The target is the UPF0102 protein GH141_04730 from bacteria: MNRKSLGRRGEEIAQRFLKKQGYRILARNFHTRWGELDIVAQDGAEVVFVEVKTRTSSDFVRPEEAVNFKKQDHLRKAAEIWLAKNYSLEPPPCRFDVVAVIIKKDNEPEIEHLRDAFQ

The starting antibody Fv has a heavy chain (HC) and a light chain (LC), each numbered sequentially: VH: QVQLQQSGAELMKPGASVKISCKATGYTFTYYIIAWVKQRPGHGLEWIGEIDPSNGDTNYNEKFKGKATFTADTSSNTAYMQLSSLTSEDSAVYYCARHHKFMYVFAYWGQGTTLTVSS VL: DIQMTQTTSSLSASLGDRVTISCRASQDIDILFNWYQQKPDGTVKLLIYYADNLVSGVPSRFSGSGSGTDYSLTISNLEQEDIATYFCQQTLSYPRTFGGGTKLEIK

Modelled complex:
């Protein structure tokens, strides 16, 4: 499975996981010149910007270390643009989450959900 | 009906400290950021920094680190800025302003607090 | 730090005029840019957010435009109440810097 297909599958898995947890999906793959928001979801009164990290069991990268400061900065800018397009001056509370998806050949995917992963 | 009410004018001597308050009404205090802005006569507006009342997190303009200290009291819906080791350069009007955590639009401003530092 | 430059510090115009106030960022800030009005009594309010979105209740004679590094505020049909100082602000990065201001006076 190439990197592009792996990423799409991971995002599909993450989306289903979030729906099962009661989130409503507001947008997917929202692109800006500063960066892309993988999933934008609603968790009750909160808007949640979700970064999806997808790997196979042969990959070894810790999810909680996966979003460096440069990427975080790009995600904040993309989130601001999304909010500007979808709300006026009174948007709801927001947060950034990371969902790590480990795709396994013979088993269900392993999912780690890090809530409020960075500011 | 969002309102930010600041404390009154202050006359201070060099070397002293002062604490300026910003009382918020008409919205949920912990959902928004309080920013502080300095304006000296003949100068523009300077962003001093900000505080997130929900968790106490702060971000300071490097120029004001060691000069300004932010706190917030969620029981009284009031943000505070303390200025230490006052000099004549601290004579200014100080504003608080509110913005969303991820939309940096200062939609509401306090009325300003005049600080005069003289010997 | 991103520098915001308003090259015109003071502007004098007549009632009914169309005026344009310019602001330039030291780098591309991609519409993460606001305009504020400060009245002579010190009252500050937001006029325009994200380059061209007019705040509800602000008169339609105010408009904003621009992208990249160059932004402008236009006031058509200038009125007495428009006597104020106008500040631009970038919101792309910390510290959130403002322009030096443009003081508008009416003859």
């Amino acid at each position: 499975m190439n990197r592009k297909s792996l990423g799409r599958r991971g995002e599909e898995i993450a989306q289903r996981f979030l729906k099962k947890q009661g989130y409503r999906i507001l947008a997917r793959n929202f692109h800006t010149r500063w960066g892309e928001l993988d999933i934008v979801a609603q968790d009750g009164a909160e808007v949640v910007f979700v970064e999806v990290k997808t790997r196979t069991s042969s990959d070894f990268v810790r999810p909680e270390e996966a979003v460096n400061f440069k990427k975080q900065d790009h995600l904040r800018k993309a989130a601001e643009i999304w909010l500007a397009k979808n709300y006026s001056l009174e948007p709801p509370p927001c947060r950034f989450d990371v969902v790590a998806v480990i795709i396994k050949k013979d088993n269900e995917p392993e999912i780690e959900h890090l809530r409020d992963a960075f500011q | 009906q969002v309102q930010l009410q600041q404390s009154g004018a202050e006359l201070m001597k060099p070397g002293a400290s002062v604490k300026i308050s910003c009382k918020a009404t008409g919205y949920t205090f912990t959902y928004y950021i309080i920013a502080w802005v300095k304006q000296r006569p003949g100068h523009g507006l300077e962003w001093i920094g900000e505080i997130d009342p929900s968790n106490g997190d702060t971000n300071y303009n490097e120029k004001f680190k060691g000069k300004a200290t932010f706190t917030a009291d969620t029981s009284s819906n009031t943000a505070y800025m303390q200025l230490s080791s006052l000099t004549s350069e601290d004579s200014a009007v100080y504003y608080c302003a509110r913005h969303h955590k991820f939309m940096y639009v200062f939609a509401y401003w306090g009325q300003g607090t005049t600080l005069t530092v003289s010997s | 730090d991103i520098q915001m430059t308003q090259t015109t510090s003071s502007l004098s115009a007549s009632l009914g005029d169309r005026v344009t106030i310019s602001c330039r960022a030291s780098q591309d800030i991609d519409i993460l840019f606001n305009w504020y009005q400060q009245k002579p009594d010190g009252t500050v309010k937001l006029l325009i957010y994200y380059a061209d979105n007019l705040v509800s209740g602000v008169p339609s004679r105010f408009s904003g435009s621009g992208s990249g590094t160059d932004y402008s505020l236009t006031i058509s049909n200038l009125e007495q109440e428009d006597i104020a100082t106008y500040f631009c602000q970038q919101t792309l990065s910390y510290p959130r810097t403002f322009g030096g201001g443009t003081k508008l006076e009416i003859k």

All structures and effects here are computed, not measured by experiment.

The first mutant puts tyrosine in place of HC Lys101, which grazes the target's Gln119 from CDR-H3. Would you expect this to destabilise the complex? Yes, it is predicted to be far less stable, so the starting design remains the incumbent, the best so far. The ring only brushes the target's Pro93 and Cys94, while HC His100 loses its packing on Cys94. Tyrosine may disturb its neighbour's fit.

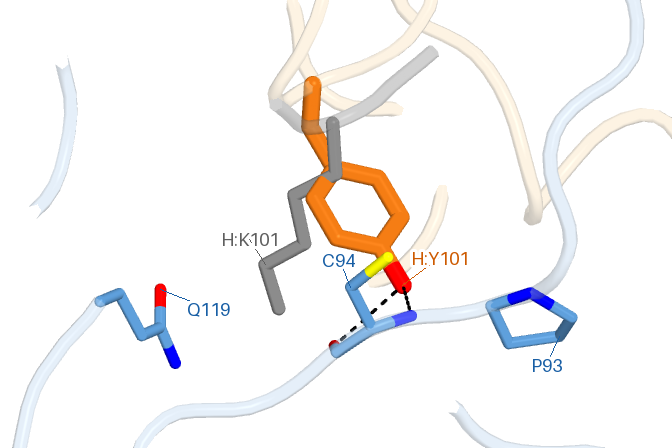
Tyrosine in place of HC Lys101 near Pro93, Cys94 and Gln119, with the old side chain gray, the new one orange and target residues blue. In every panel, a dashed line is a polar contact in that particular model; only those that persist from model to model count as bonds in the text.

HC Met103 packs on the target's Leu83 and Pro91. In CDR-L1, LC Asp28 and Asp30 form salt bridges with the target's Arg33, and Asp30 also hydrogen-bonds to its Trp34. Could isoleucine in place of the methionine, with tryptophan in place of both aspartates, weaken the interaction? Yes, it likely weakens it greatly. HC Ile103 keeps the packing and LC Trp30 lies against Arg33 and Trp34, but LC Trp28 finds no steady partner. Losing both acids beside the arginine is a plausible cause.

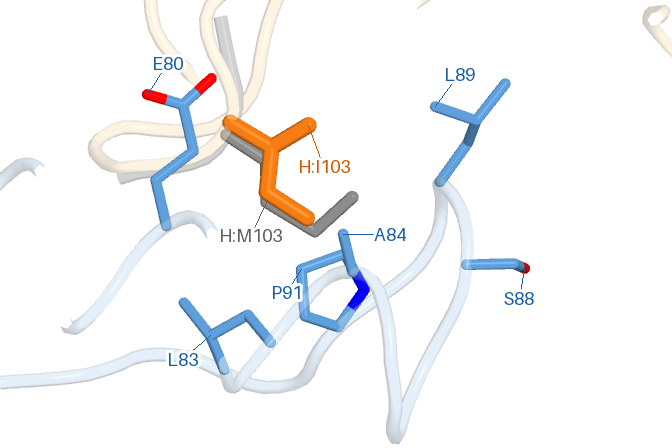
Isoleucine in place of HC Met103, near the target's Leu83 and Pro91.

HC His100 packs on the target's Pro91 and Cys94 and hydrogen-bonds to its Pro92 backbone. Is glutamate in its place, with glutamine in place of HC Met103, predicted to strengthen or weaken binding? To weaken it. HC Gln103 packs as methionine did, but HC Glu100 loses the hydrogen bond and Cys94 contact, and probably repels the target's nearby Glu90.

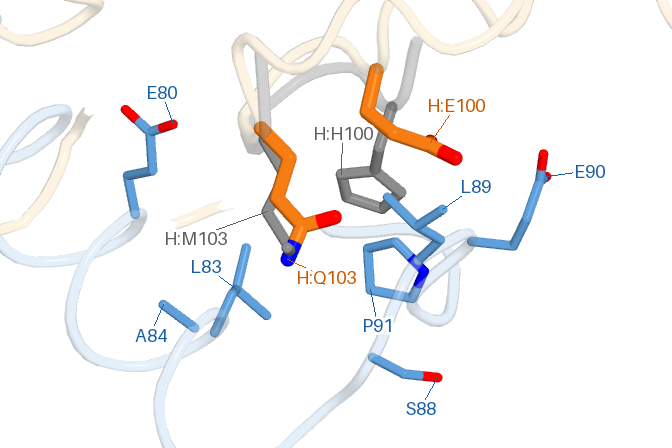
Glutamate in place of HC His100 and glutamine in place of HC Met103, near the target's Leu83, Glu90 and Pro91.

HC Arg98 pairs with the target's Glu90, LC Leu32 packs on its Glu80, and LC Leu92 on its Trp34 and Lys77. Would you expect leucine, serine and alanine in their respective places to destabilise the complex? Yes, the prediction is far worse. No reliable binding arrangement emerges, so new contacts cannot be read. Removing a charge and shrinking two hydrophobic side chains may take away too much at once.

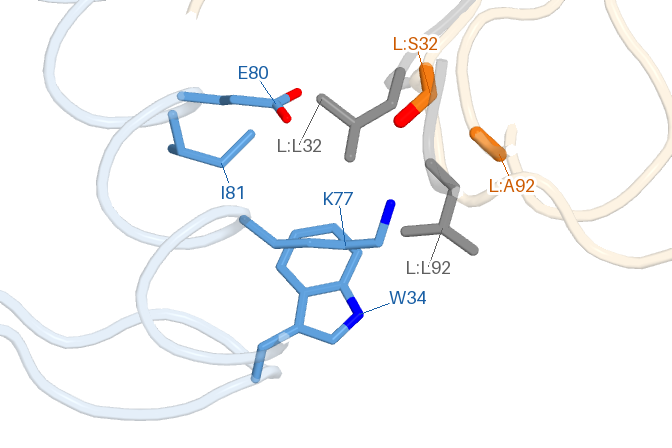
Serine in place of LC Leu32 and alanine in place of LC Leu92, with the target's Trp34, Lys77, Glu80 and Ile81.

HC Tyr32 and Tyr108 both hydrogen-bond to the target's Glu90, alongside the salt bridge from HC Arg98. Could glycine in place of Tyr32, tyrosine in place of Arg98 and serine in place of Tyr108 weaken the interaction? Unlikely; it should stay similar, and the incumbent stands. None of the replacements holds a steady target contact. The bonds to Glu90 may be worth little because water competes for this loop residue.

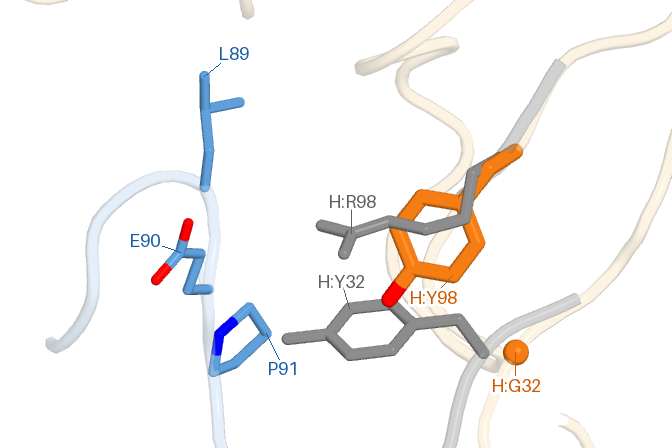
Glycine in place of HC Tyr32 and tyrosine in place of HC Arg98, near the target's Glu90.

Now phenylalanine goes in place of HC His100, the partner of the target's Pro92 backbone, and glutamate in place of LC Leu92, which rests on its Trp34 and Lys77. Is binding predicted to strengthen or weaken? To weaken. LC Glu92 gains a salt bridge and backbone hydrogen bond with Lys77, while HC Phe100 packs on the target's Pro91, Pro92 and Cys94. Phenylalanine, however, cannot supply histidine's hydrogen bond, which may be the greater loss.

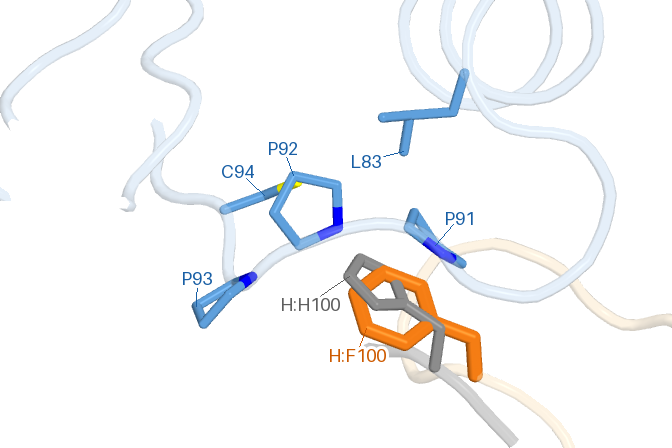
Phenylalanine in place of HC His100, along the target's Pro91 to Cys94.

HC Tyr31 packs on the target's Pro93, and LC Asp30 engages its Arg33 and Trp34. Would you expect proline in place of the tyrosine and arginine in place of the aspartate to destabilise the complex? Yes, it is likely destabilised. Both retain packing, and some contacts appear elsewhere, but LC Arg30 brings a positive charge close to Arg33, probably turning attraction into repulsion.

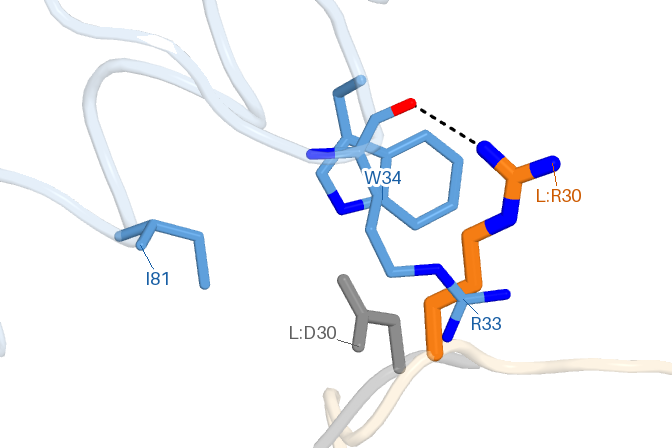
Arginine in place of LC Asp30, beside the target's Arg33 and Trp34.

Could phenylalanine in place of HC Tyr31, on the target's Pro93, and valine in place of LC Leu92, on its Trp34 and Lys77, weaken the interaction? Unlikely; it should stay similar, and neither swap is kept. The ring still meets Pro93, and valine holds Lys77 without reaching Trp34. The hydroxyl and the extra reach seem dispensable.

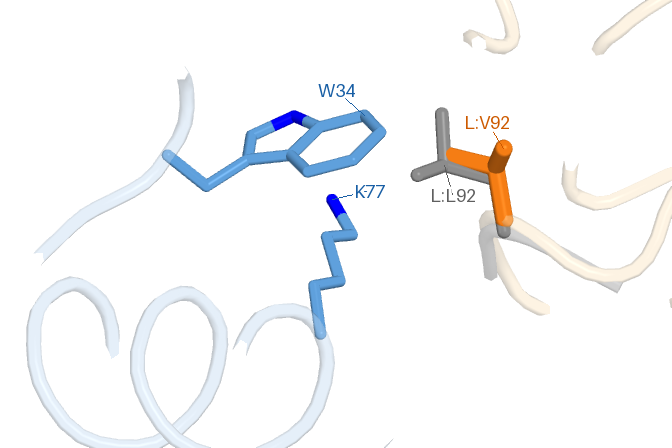
Valine in place of LC Leu92, with the target's Trp34 and Lys77.

HC Phe102 packs on the target's strand residues Cys94 and Phe96. The target's helical Glu80 bonds to the HC Tyr104 backbone and touches LC Leu32. With histidine in place of Phe102, tryptophan in place of Tyr104 and valine in place of Leu32, is binding predicted to strengthen or weaken? To weaken. Tryptophan adds packing on Glu80, but histidine loses Cys94 and valine scarcely reaches the helix. Poorer hydrophobic coverage may be responsible.

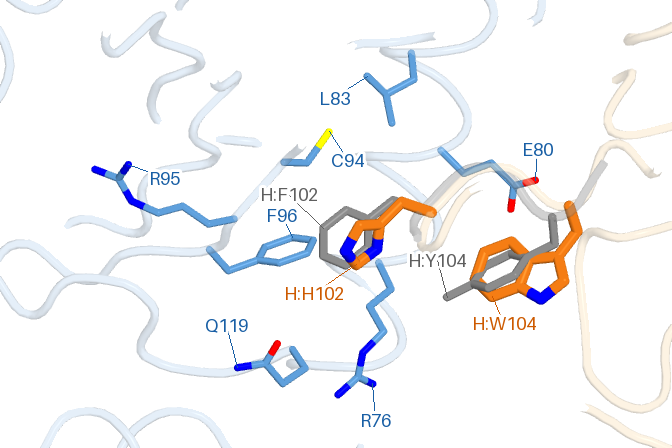
Histidine in place of HC Phe102 and tryptophan in place of HC Tyr104, near the target's Glu80, Cys94 and Phe96.

HC Tyr104 holds the target's Glu80 through its backbone. Would you expect isoleucine in its place to destabilise the complex? No, the complex is likely stabilised, and this mutant becomes the incumbent. The backbone bond persists and no contact is added, so the contacts leave the gain unexplained. A smaller, branched side chain may suit the loop's shape.

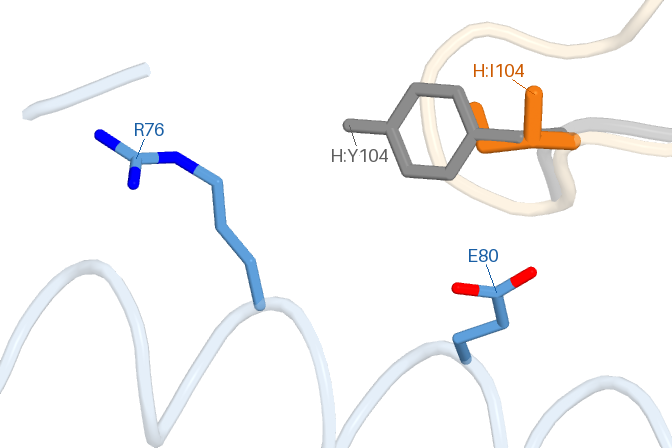
Isoleucine in place of HC Tyr104, near the target's Arg76 and Glu80.

HC Met103 lies on the target's Leu83 and Pro91, while LC Asn53 has no steady partner. Could glutamine and lysine in their respective places weaken the interaction? Unlikely; it should strengthen it, and both join the incumbent. HC Gln103 hydrogen-bonds to the target's backbone at Ser88 and Glu90 and packs on its Leu89 and Pro91. LC Lys53 just brushes the target's Ala84. An amide suits exposed loop backbone, but glutamine made no such bonds in its earlier appearance, and neither swap is isolated.

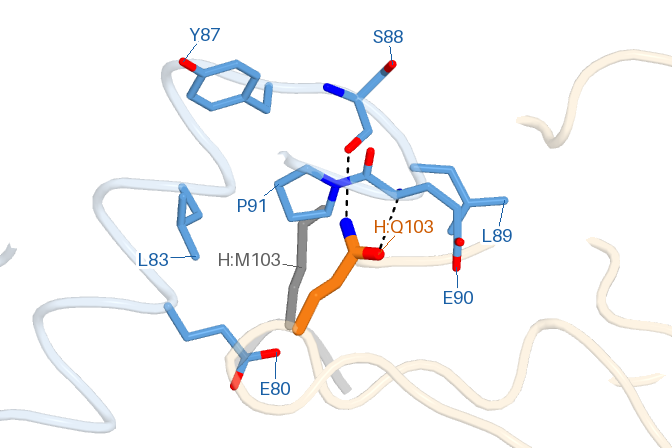
Glutamine in place of HC Met103, beside the target's Ser88 to Pro91.

LC Tyr49, in the framework, now packs on the target's Ser88 and Leu89 and hydrogen-bonds to the Leu89 backbone. LC Val55 also packs on that leucine. With tryptophan in place of Tyr49 and serine in place of Val55, is binding predicted to strengthen or weaken? To weaken sharply. Tryptophan packs without the hydrogen bond, serine hardly reaches Leu89, and HC Ala107 loses touch with it. The hydrophobic pocket around this leucine probably loosens.

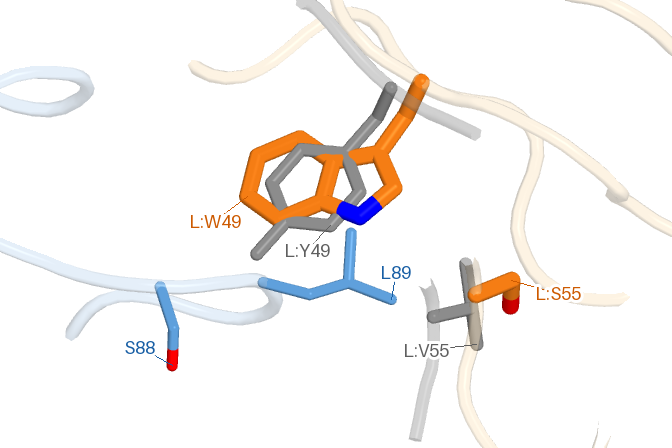
Tryptophan in place of LC Tyr49 and serine in place of LC Val55, around the target's Ser88 and Leu89.

HC Tyr32 and Arg98 bond to the target's Glu90, while LC Tyr50 hydrogen-bonds to its Glu80 and packs on its Ala84. Would you expect arginine, lysine and tryptophan in their respective places to destabilise the complex? Yes, it is likely destabilised severely. Yet both basic residues form salt bridges with Glu90, and tryptophan keeps the hydrogen bond while extending to the target's Leu83 and Ser88. These contacts do not explain the decline.

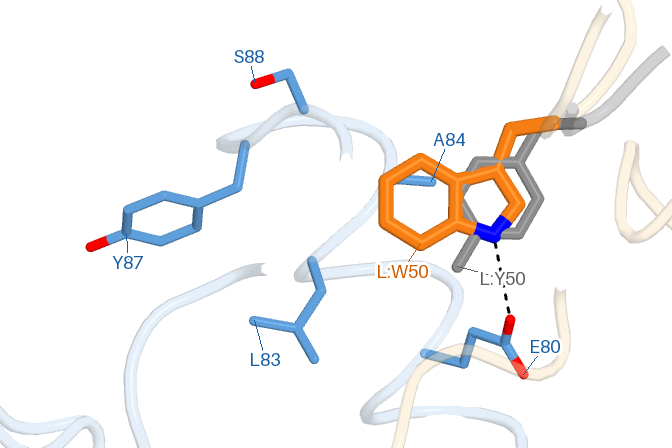
Tryptophan in place of LC Tyr50, near the target's Glu80, Leu83, Ala84 and Ser88.

In the incumbent, HC Tyr108 only skims the target's Glu90. Could phenylalanine in its place weaken the interaction? Unlikely; it should stay similar, so tyrosine remains. Phenylalanine touches just as lightly, suggesting that the hydroxyl contributes little.

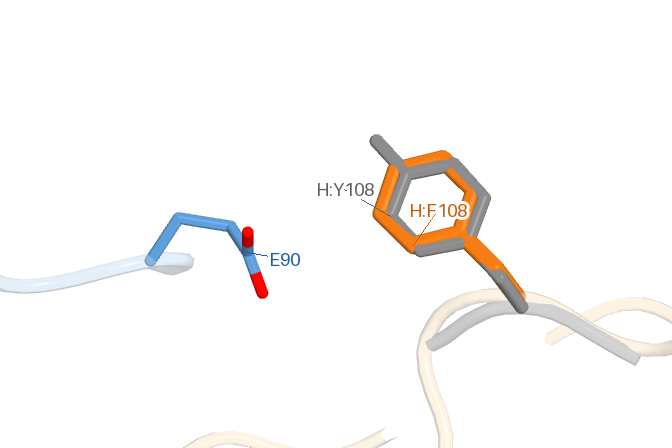
Phenylalanine in place of HC Tyr108, near the target's Glu90.

HC Ala107 packs on the target's Leu89, LC Leu32 on its Glu80 and Ile81, and LC Tyr94 has no steady partner. With proline, phenylalanine and arginine in their respective places, is binding predicted to strengthen or weaken? To strengthen, and all three enter the incumbent. LC Phe32 spans the target's Lys77, Glu80 and Ile81, and LC Asp30 regains its salt bridge to the target's Arg33. Proline makes only glancing contact and arginine nothing steady. Broader coverage of the helix may help, though the swaps share the credit.

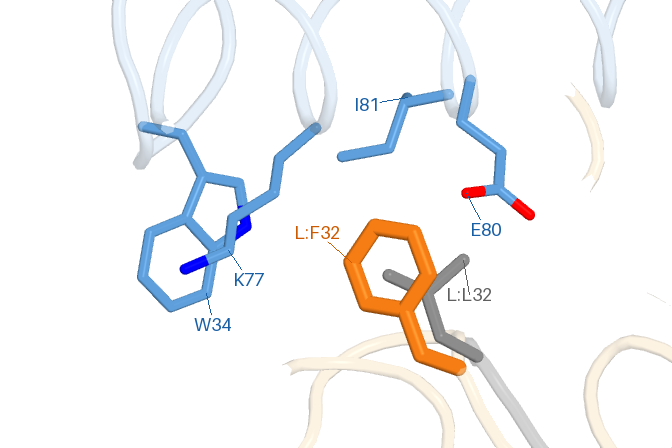
Phenylalanine in place of LC Leu32, with the target's Lys77, Glu80 and Ile81.

HC Gln103 bonds to the target's Ser88 and Glu90 backbone, and HC Pro107 grazes its Leu89 and Glu90. Would you expect arginine in place of the glutamine and alanine in place of the proline to destabilise the complex? Yes, it is likely destabilised, and the incumbent holds. Arginine bonds to the target's backbone at Leu83, Ser88 and Leu89, and alanine packs on Leu89. However, HC Tyr31, His100 and Phe102 each lose a contact, hinting that the heavy chain shifts.

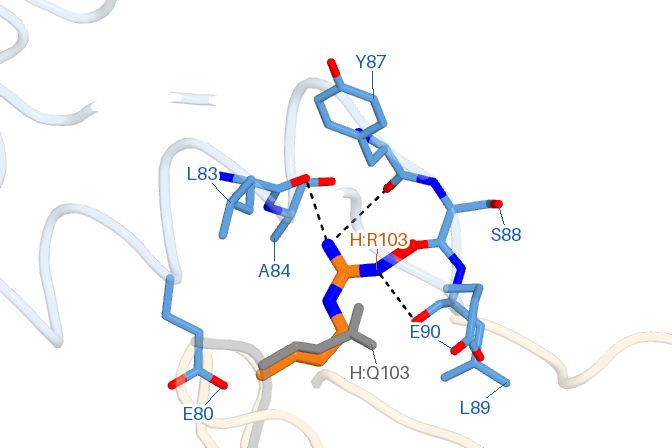
Arginine in place of HC Gln103, near the target's Leu83, Ser88, Leu89 and Glu90.

HC Tyr31 rests on the target's Pro93, HC Gln103 bonds to its loop backbone, and LC Ala51 has no steady contact. Could asparagine, methionine and valine in their respective places weaken the interaction? Unlikely; it should stay similar, and none is kept. Asparagine barely reaches Pro93, valine finds no partner, and methionine returns to the target's Leu83 and Pro91. Its packing may offset the lost hydrogen bonds, so glutamine does not appear essential.

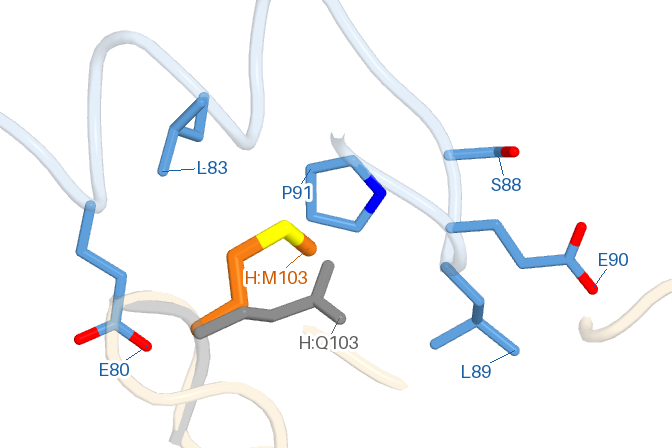
Methionine in place of HC Gln103, near the target's Leu83 and Pro91.

The best design carries HC Gln103, Ile104 and Pro107 with LC Phe32, Lys53 and Arg94. It has a confidently modelled interface and is predicted to bind far better than the start: VH: QVQLQQSGAELMKPGASVKISCKATGYTFTYYIIAWVKQRPGHGLEWIGEIDPSNGDTNYNEKFKGKATFTADTSSNTAYMQLSSLTSEDSAVYYCARHHKFQIVFPYWGQGTTLTVSS VL: DIQMTQTTSSLSASLGDRVTISCRASQDIDIFFNWYQQKPDGTVKLLIYYADKLVSGVPSRFSGSGSGTDYSLTISNLEQEDIATYFCQQTLSRPRTFGGGTKLEIK

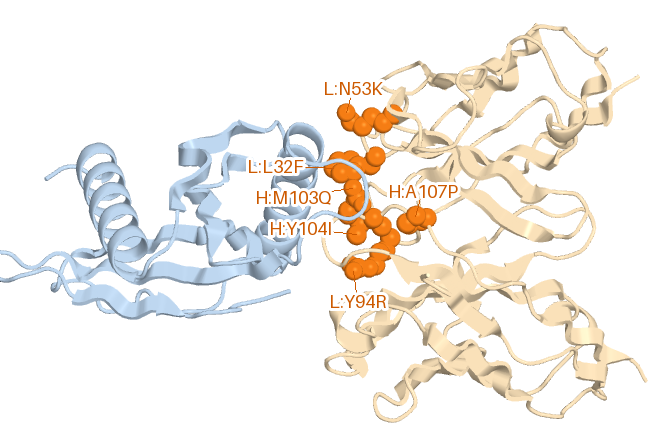
The final complex, with the target pale blue, the binder pale orange and side chains that differ from the start as orange spheres.

The predictions favor hydrophobic cover for the target's Leu89, supplied by HC Val105 and LC Leu46, Tyr49 and Val55. Along the target's Pro91 to Phe96, they favor HC His100 for backbone hydrogen bonds and HC Phe102 for packing, with glutamine or methionine at HC 103. Its helix from Lys77 to Ala84 suits LC Phe32, LC Tyr50 and HC Ile104, while its Arg33 suits acids at LC 28 and 30. Most of these preferences are inferred from combined swaps.

The predictions disfavor tyrosine at HC 101, like charges beside the target's Arg33 or Glu90, and loosening the pocket around its Leu89. Bonds to its Glu90 side chain appear largely optional, and extra contacts alone do not ensure stronger predicted binding.